# Designing a nanobody against SixA

The target is the phosphohistidine phosphatase SixA from the TACK group of archaea.

Target sequence: MRRLYIMQHGKAYPKEVDPDRKLTEEGIRETQAIARFLASKHVKISKIFHSGKTRARMTAEIIGEILNVKDIYEAEGLSPLDDPNIWARKVGEFDEDIMLVGHLPHLSKLVTVLLNVDREAVKIRYSGILCLLDEDGRWIIEWYVTPDLI

Starting nanobody, numbered sequentially rather than by an antibody scheme: QVQLVESGGGVVQTGDSLMLSCTVSGHTSNIKYTGWFRQTPRKQREFVAAISVKYNVEIYGNSVKGRFTVSRDNAKNMVYLRMNSLKPEDTAVYFCAVLLSYYYDSRDPNYYDYWGQGTQVTVSS

Predicted complex (target, then binder):
């Protein structure tokens, strides 16, 4: 069974404090913790795609190092206001487990499309990771973990 | 192998400023953080500050936040600790160190991979 991991970037500085909106120390620490948790459960991810924004790139790099994922790519369609149907279609092109690191509101809308529901079904938290399972061409929630639960 | 050399320690008065330098050489490509720690004779090493290599994210210990500034000069492979408003409680041997992995907490000295030999800072009343 194929898995899709959906992750929001970690806590980041507001633009007026840091124009690059890098992850805060707390955002780094929470991302490290969630990544160590996934490693302890033997989660394997083949590729990580991120929006290219600094906060998403930093998040993907932390996850990738801790889970030993070398294939980390910037991809179009993962920015906060991008069309969720771009990645809803694109995830079907992969025969392997992948992670998307992105932003709200885009990720919430993407999840709505993937689950085929009418409204927000998951409150996606900073550094939170949602695991979707492909069950005969239909995505279902297998689990969801956030830094405050571990 | 990474080598670290601290410089800039000395004796100063309460309220003074001092800047410490750390020259980092060797196999530096895997360094994730450069950190500053300090130690007094009867205590464990205390976290002072750290800076991430790629993104220059600055992290400070509570006792120094607002007084100390950590920075990097990528061209010279140097890391600096600017210490303002020094207090007698800041008297310690100061060490720089490097952390090669995001896996570990950058504030925990037990996980740092390579250490300098330390430089004494003494703040008199």

All structures and outcomes here are computed predictions, and real binding may differ.

## 1. Y33→F

The nanobody's Y33, in CDR1, only grazes target I28. The design carrying Y33→F scores above the starting sequence and becomes the parent sequence for further mutations. F33 lightly touches target I28 and Q32. Losing the hydroxyl may suit the nonpolar isoleucine, although such faint contacts explain little.

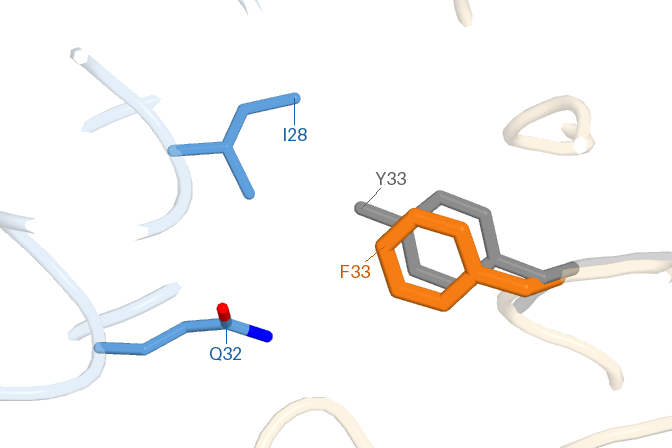
Y33→F beside target I28 and Q32, with the old side chain in gray, the new one in orange and target residues in blue. Throughout, dashed lines are the polar contacts of just the one model drawn; the text goes by what most predictions agree on, which may be fewer bonds.

## 2. V57→I and Y102→F

In CDR2, V57 rests against target K22 and I28. In CDR3, Y102 packs against target I62 and E65, and its backbone hydrogen-bonds to target Q32.

The pair underperforms in silico and is dropped. The old contacts persist, I57 also reaches target M58, and both S101 and the F102 backbone gain hydrogen bonds to target E65. These gains leave the decline unexplained.

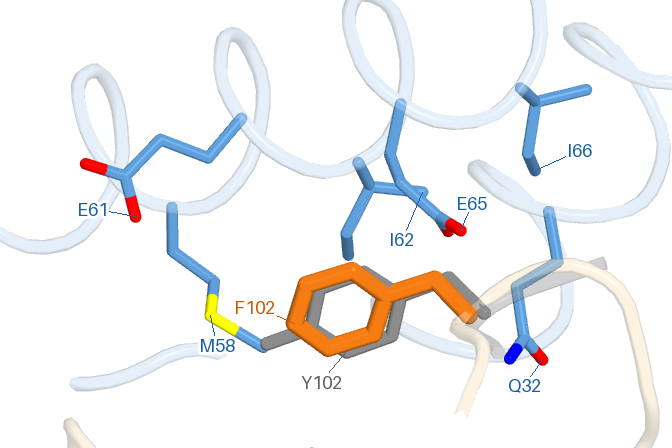
Y102→F with target Q32, M58, E61, I62, E65 and I66.

## 3. K32→R, L100→R and Y102→F

K32 in CDR1 forms a salt bridge with target E65, which L100 in CDR3 brushes and Y102 leans against.

This design scores far below the parent sequence, with no reliable binding pose. Since F102 allowed a pose in design 2, suspicion falls on the arginines, whose bulky charged ends may crowd the same glutamate.

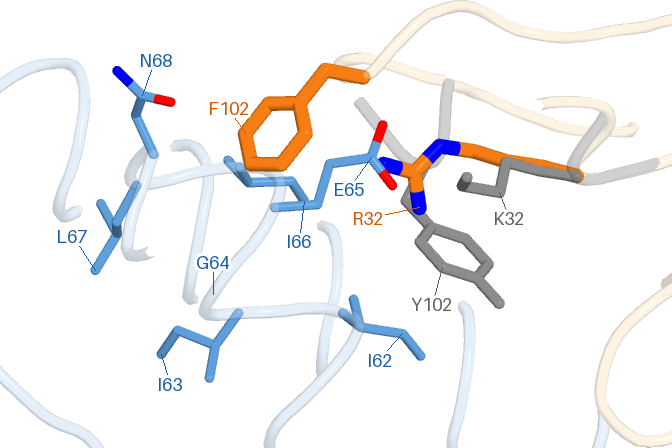
Y102→F and K32→R overlaid on the parent pose, near target I62 through N68.

## 4. K54→H and R107→H

K54 in CDR2 makes a salt bridge with target E61. R107 in CDR3 makes another with target E25, though it lies near the like-charged target R29.

Together the mutations are predicted to be harmful. H54 has no persistent contact, and H107 hardly reaches target E25. Histidine is shorter and mostly neutral, so the lost charge pairing is the likely cost.

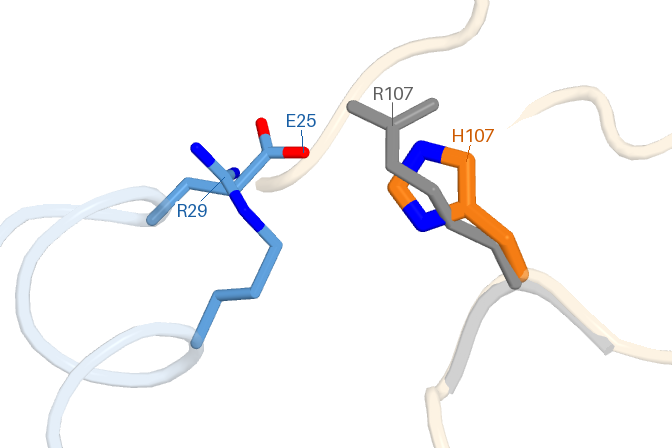
R107→H near target E25 and R29.

## 5. Y55→V and R107→H

Y55 in CDR2 lies across target T54, M58 and E61 and hydrogen-bonds to that glutamate, while R107 pairs with target E25.

The design underperforms severely in silico, and its placement becomes uncertain. H107 was compatible with a pose in design 4, which points toward position 55: valine offers neither tyrosine's broad ring nor its hydroxyl.

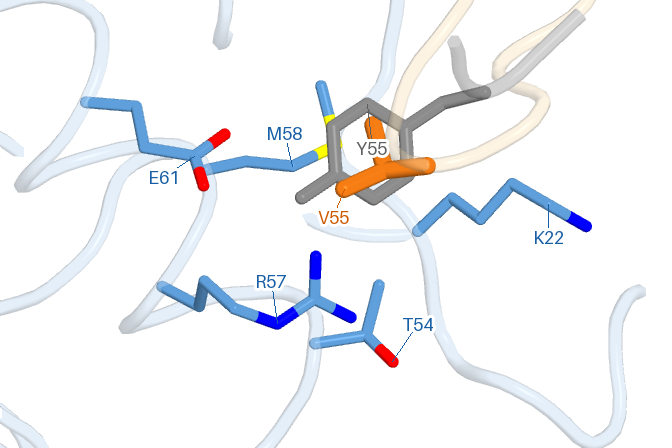
Y55→V with target K22, T54, R57, M58 and E61.

## 6. Y102→T

The ring of Y102 covers target I62 and E65, and its backbone bonds to target Q32.

This single mutation is predicted to be very harmful, leaving no dependable pose. Threonine could make the same backbone bond, so the missing ring is the probable cause. A small polar side chain would cover little of this helix surface.

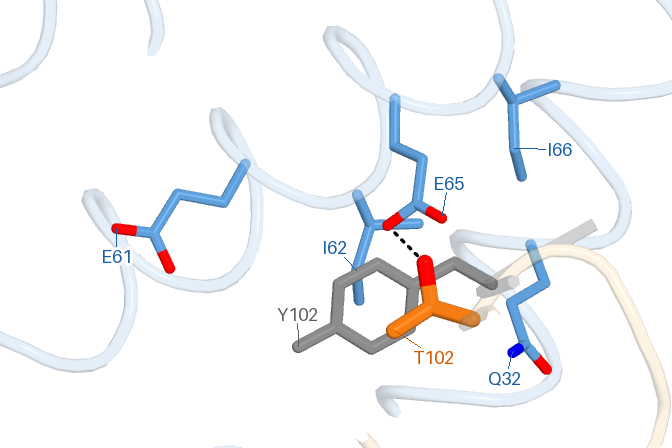
Y102→T with target Q32, E61, I62, E65 and I66.

## 7. Y102→W and Y103→L

Next to Y102 and its contacts with target Q32, I62 and E65, Y103 packs against target R36 and I66 and makes a backbone hydrogen bond to R36.

The design outperforms the parent sequence in silico and replaces it. W102 keeps the old contacts, reaches target I28 and adds a backbone bond to target E65, to which S101 also hydrogen-bonds. L103 preserves the contacts of its tyrosine, while Y55 stops packing against target E61.

Design 2 gained the same hydrogen bonds without benefit, so the larger indole or the leucine's fit is a likelier explanation. Their contributions cannot be separated.

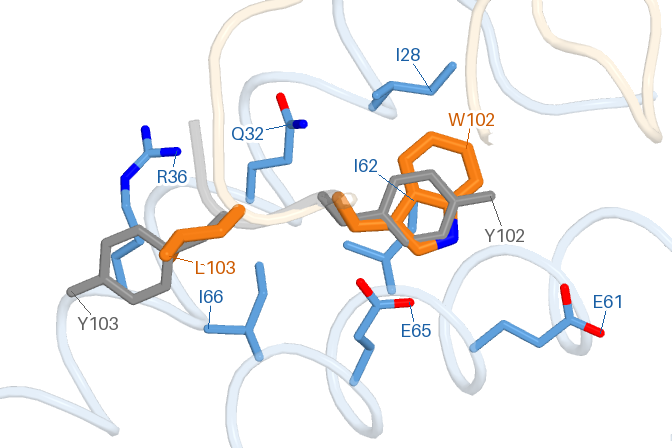
Y102→W and Y103→L with target I28, Q32, R36, E61, I62, E65 and I66.

## 8. Y55→R, I59→K and Y104→T

Y55 packs against target T54 and M58 and bonds to target E61. I59 in CDR2 rests on target E25, and the backbone of Y104 in CDR3 bonds to target Q32.

The combination scores far below the parent sequence and yields no trustworthy pose. New positive charges near glutamates may not make up for lost packing, and R55 could be repelled by target K22 or R57.

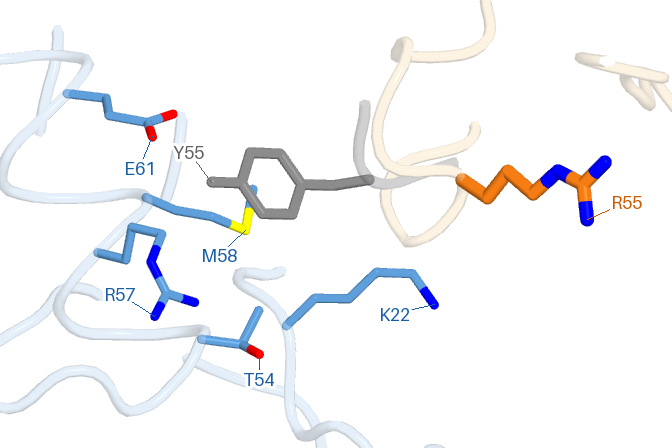
Y55→R overlaid on the parent pose, with target K22, T54, R57, M58 and E61.

## 9. I59→A and Y104→P

I59 contacts target E25 through packing, whereas Y104 holds target Q32 through its backbone.

These mutations underperform in silico. Both contacts survive, and V57 now also meets target E25, so the contacts give no clear reason. Alanine may bury less surface, or proline may strain the loop.

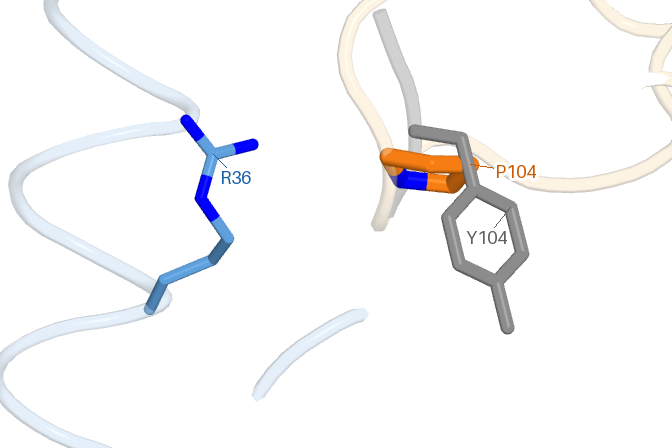
Y104→P near target R36.

## 10. F33→Y and Y104→I

F33 skims target I28, and Y104 supplies its backbone bond to target Q32.

The pair is predicted to be strongly harmful, with no well-defined pose. Y33 allowed a pose in the starting nanobody, so I104 is the stronger suspect. The ring at 104 may help shape CDR3 without itself packing against the target.

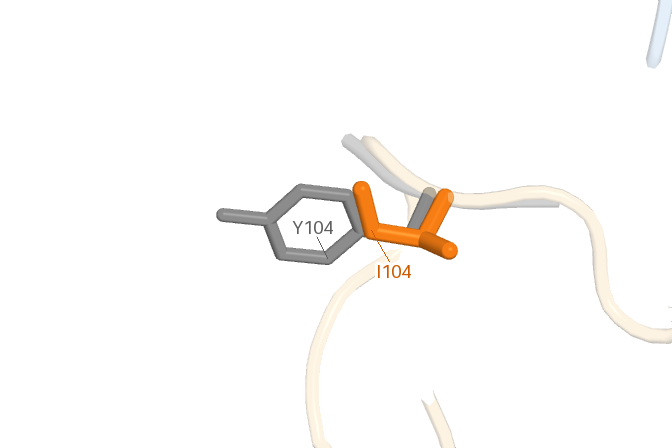
Y104→I, with no target residue close enough to be drawn.

## 11. N56→S and I59→Q

In CDR2, N56 just reaches target K22 and I59 sits against target E25.

The result scores far below the parent sequence. S56 makes no lasting contact, and although Q59 still packs against target E25, the salt bridge from R107 to that glutamate disappears. The polar glutamine may disturb this pairing, but the serine could also contribute.

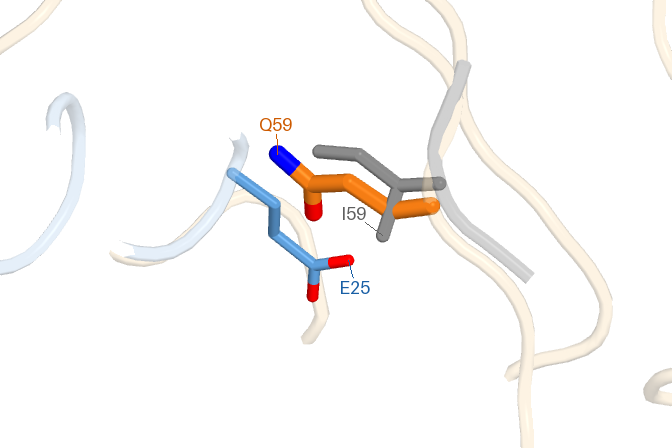
I59→Q beside target E25.

## 12. F33→L, I59→K and L103→W

F33 lightly touches target I28, and I59 packs against target E25. L103 lies against target R36 and I66, with a backbone bond to R36.

In silico, the design underperforms by a wide margin and has no convincing pose. Tryptophan may be too bulky for a site that accepts tyrosine and leucine. However, K59 also appeared in design 8, which likewise lost its pose, so the cause is unresolved.

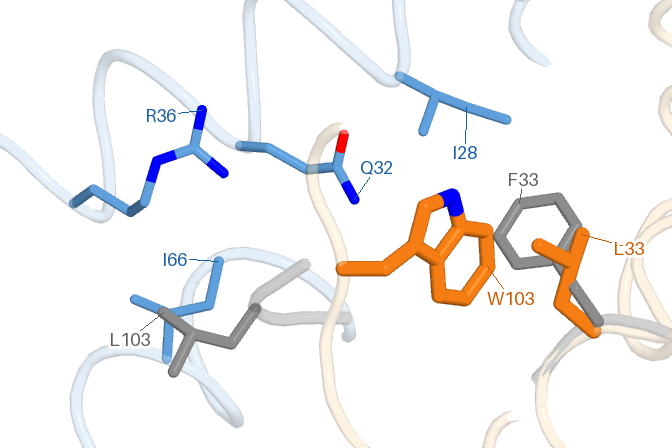
L103→W and F33→L overlaid on the parent pose, with target I28, Q32, R36 and I66.

## 13. Y55→P and Y104→D

Y55 contacts target T54, M58 and E61, while the Y104 backbone bonds to target Q32.

These mutations are predicted to be highly harmful, and the nanobody docks differently. P55 meets target V17. D104 forms salt bridges with target R21 and R55 and hydrogen bonds with target Y126 and the backbone of target A12. Removing both rings probably undermines the original arrangement, and the new polar contacts do not appear to compensate.

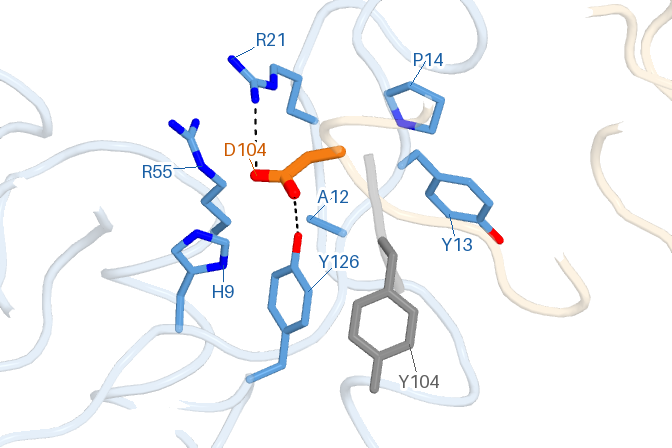
Y104→D with the parent nanobody overlaid on this design's pose, near target H9, A12, Y13, P14, R21, R55 and Y126.

## 14. F33→Y, K54→Y and W102→S

F33 grazes target I28, and K54 pairs with target E61. W102 packs against target I28, I62 and E65, with backbone bonds to target Q32 and E65.

The design falls far below the parent sequence in score, and its pose is indeterminate. Serine at 102 probably leaves the same gap as threonine did, and losing the K54 charge may add to the damage.

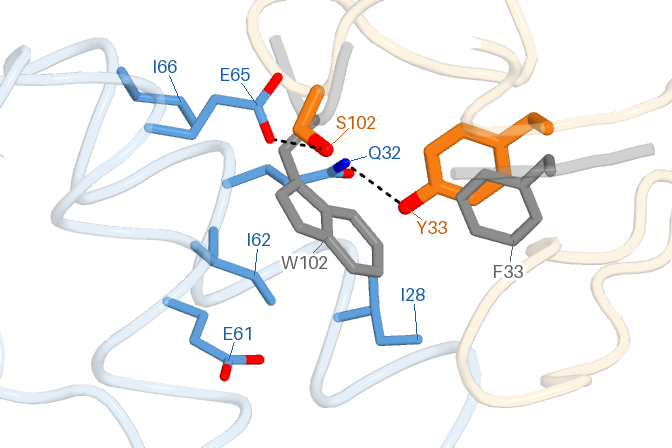
W102→S and F33→Y with target I28, Q32, E61, I62, E65 and I66.

## 15. N56→G and Y111→E

N56 makes only glancing contact with target K22, and Y111 in CDR3 has no regular contact with the target.

The pair is predicted to be helpful and is carried into the parent sequence. G56 still brushes target K22 and E111 remains off the interface, so contacts do not explain the gain. Glycine may ease the CDR2 turn.

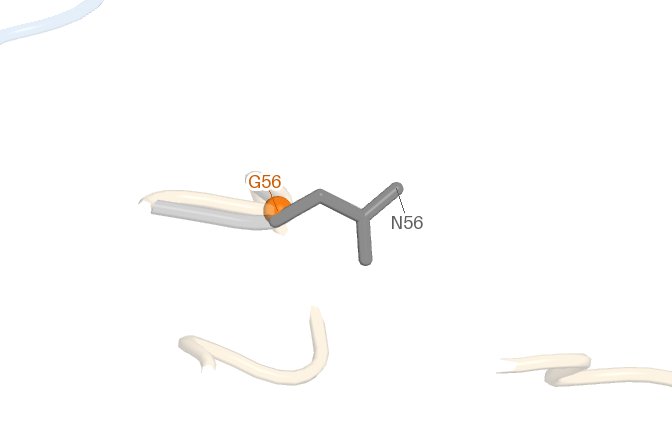
N56→G, with no target residue close enough to be drawn.

## 16. S52→V, P109→A and D113→N

S52 lies in CDR2, and P109 and D113 lie in CDR3. None touches the target consistently.

This design scores above the parent sequence and takes its place. V52 lightly touches target I28, which W102 no longer packs against, while A109 and N113 make no stable contact. Valine may suit this nonpolar spot, but changes in loop shape could equally be responsible.

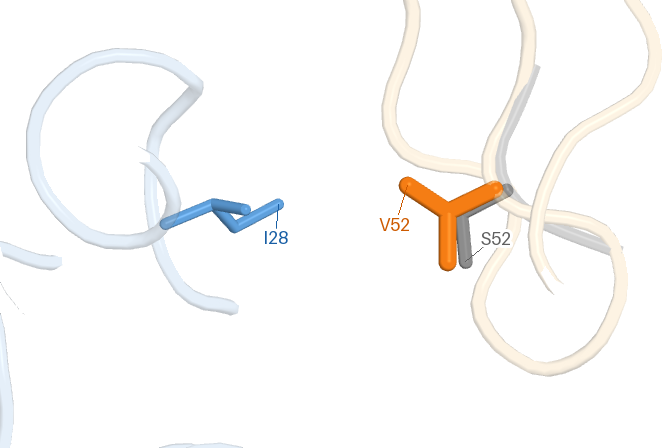
S52→V near target I28.

## 17. F33→Y, Y55→I and S101→H

F33 brushes target I28 and Q32. Y55 once again packs against target E61 as well as T54 and M58, and both Y55 and S101 make hydrogen bonds, to target E61 and E65 respectively.

The design underperforms markedly in silico. Y33 gains a hydrogen bond to target Q32 and W102 reaches target M58, but I55 packs against only target K22 and M58, and H101 merely rests on target E65. Losing the bonds to the glutamates and the ring at 55 plausibly outweighs the gains.

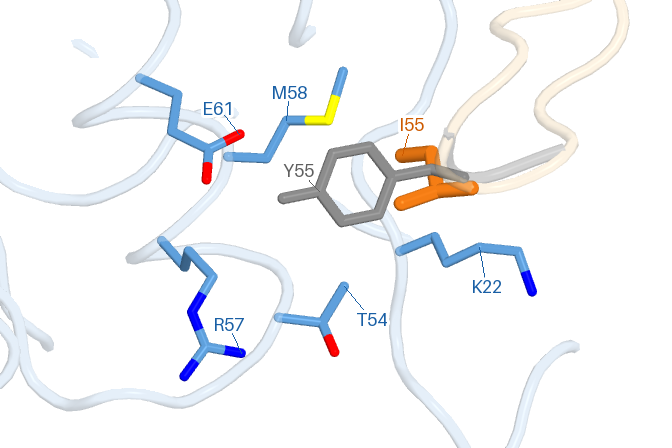
Y55→I with target K22, T54, R57, M58 and E61.

## What the predictions favor

Design 16 is the best overall. It scores far above the starting nanobody and has a confidently predicted interface, carrying Y33→F, S52→V, N56→G, Y102→W, Y103→L, P109→A, Y111→E and D113→N.

Final sequence: QVQLVESGGGVVQTGDSLMLSCTVSGHTSNIKFTGWFRQTPRKQREFVAAIVVKYGVEIYGNSVKGRFTVSRDNAKNMVYLRMNSLKPEDTAVYFCAVLLSWLYDSRDANEYNYWGQGTQVTVSS

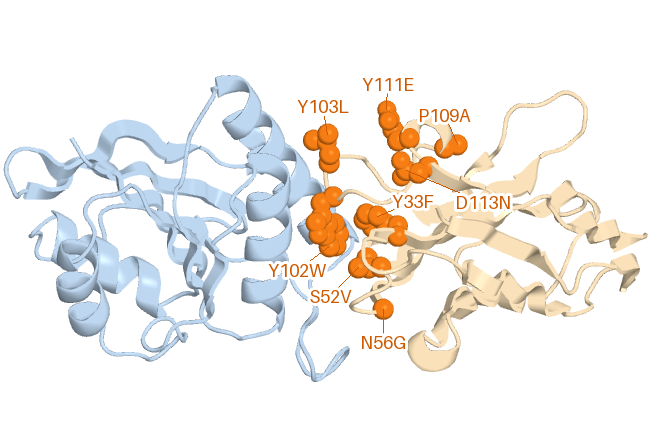
The final complex, with the target in pale blue, the nanobody in pale orange and side chains that differ from the start as orange spheres.

The predictions favor a binder that covers nonpolar patches on the target's helices and pairs with the surrounding glutamates. A large aromatic residue at 102, tryptophan in the best design, covers target I62, E65 and I66, with leucine at 103 against target R36 and I66. The backbone of residues 102–104 bonds to target Q32, R36 and E65, and S101 also bonds to E65. Tyrosine at 55 spans target T54, M58 and E61, while the aliphatic V57 meets target K22 and I28, and I59 meets target E25. The positive side chains of K32, K54 and R107 pair with target E65, E61 and E25 respectively. At the edge, phenylalanine is preferred to tyrosine at 33.

The clearest thing to avoid is a small polar residue at 102. Replacing Y55, I59 or Y104, removing the salt bridges and adding positive charges near the glutamates are also disfavored, although these changes appear only in combinations. Extra contacts alone do not ensure stronger predicted binding.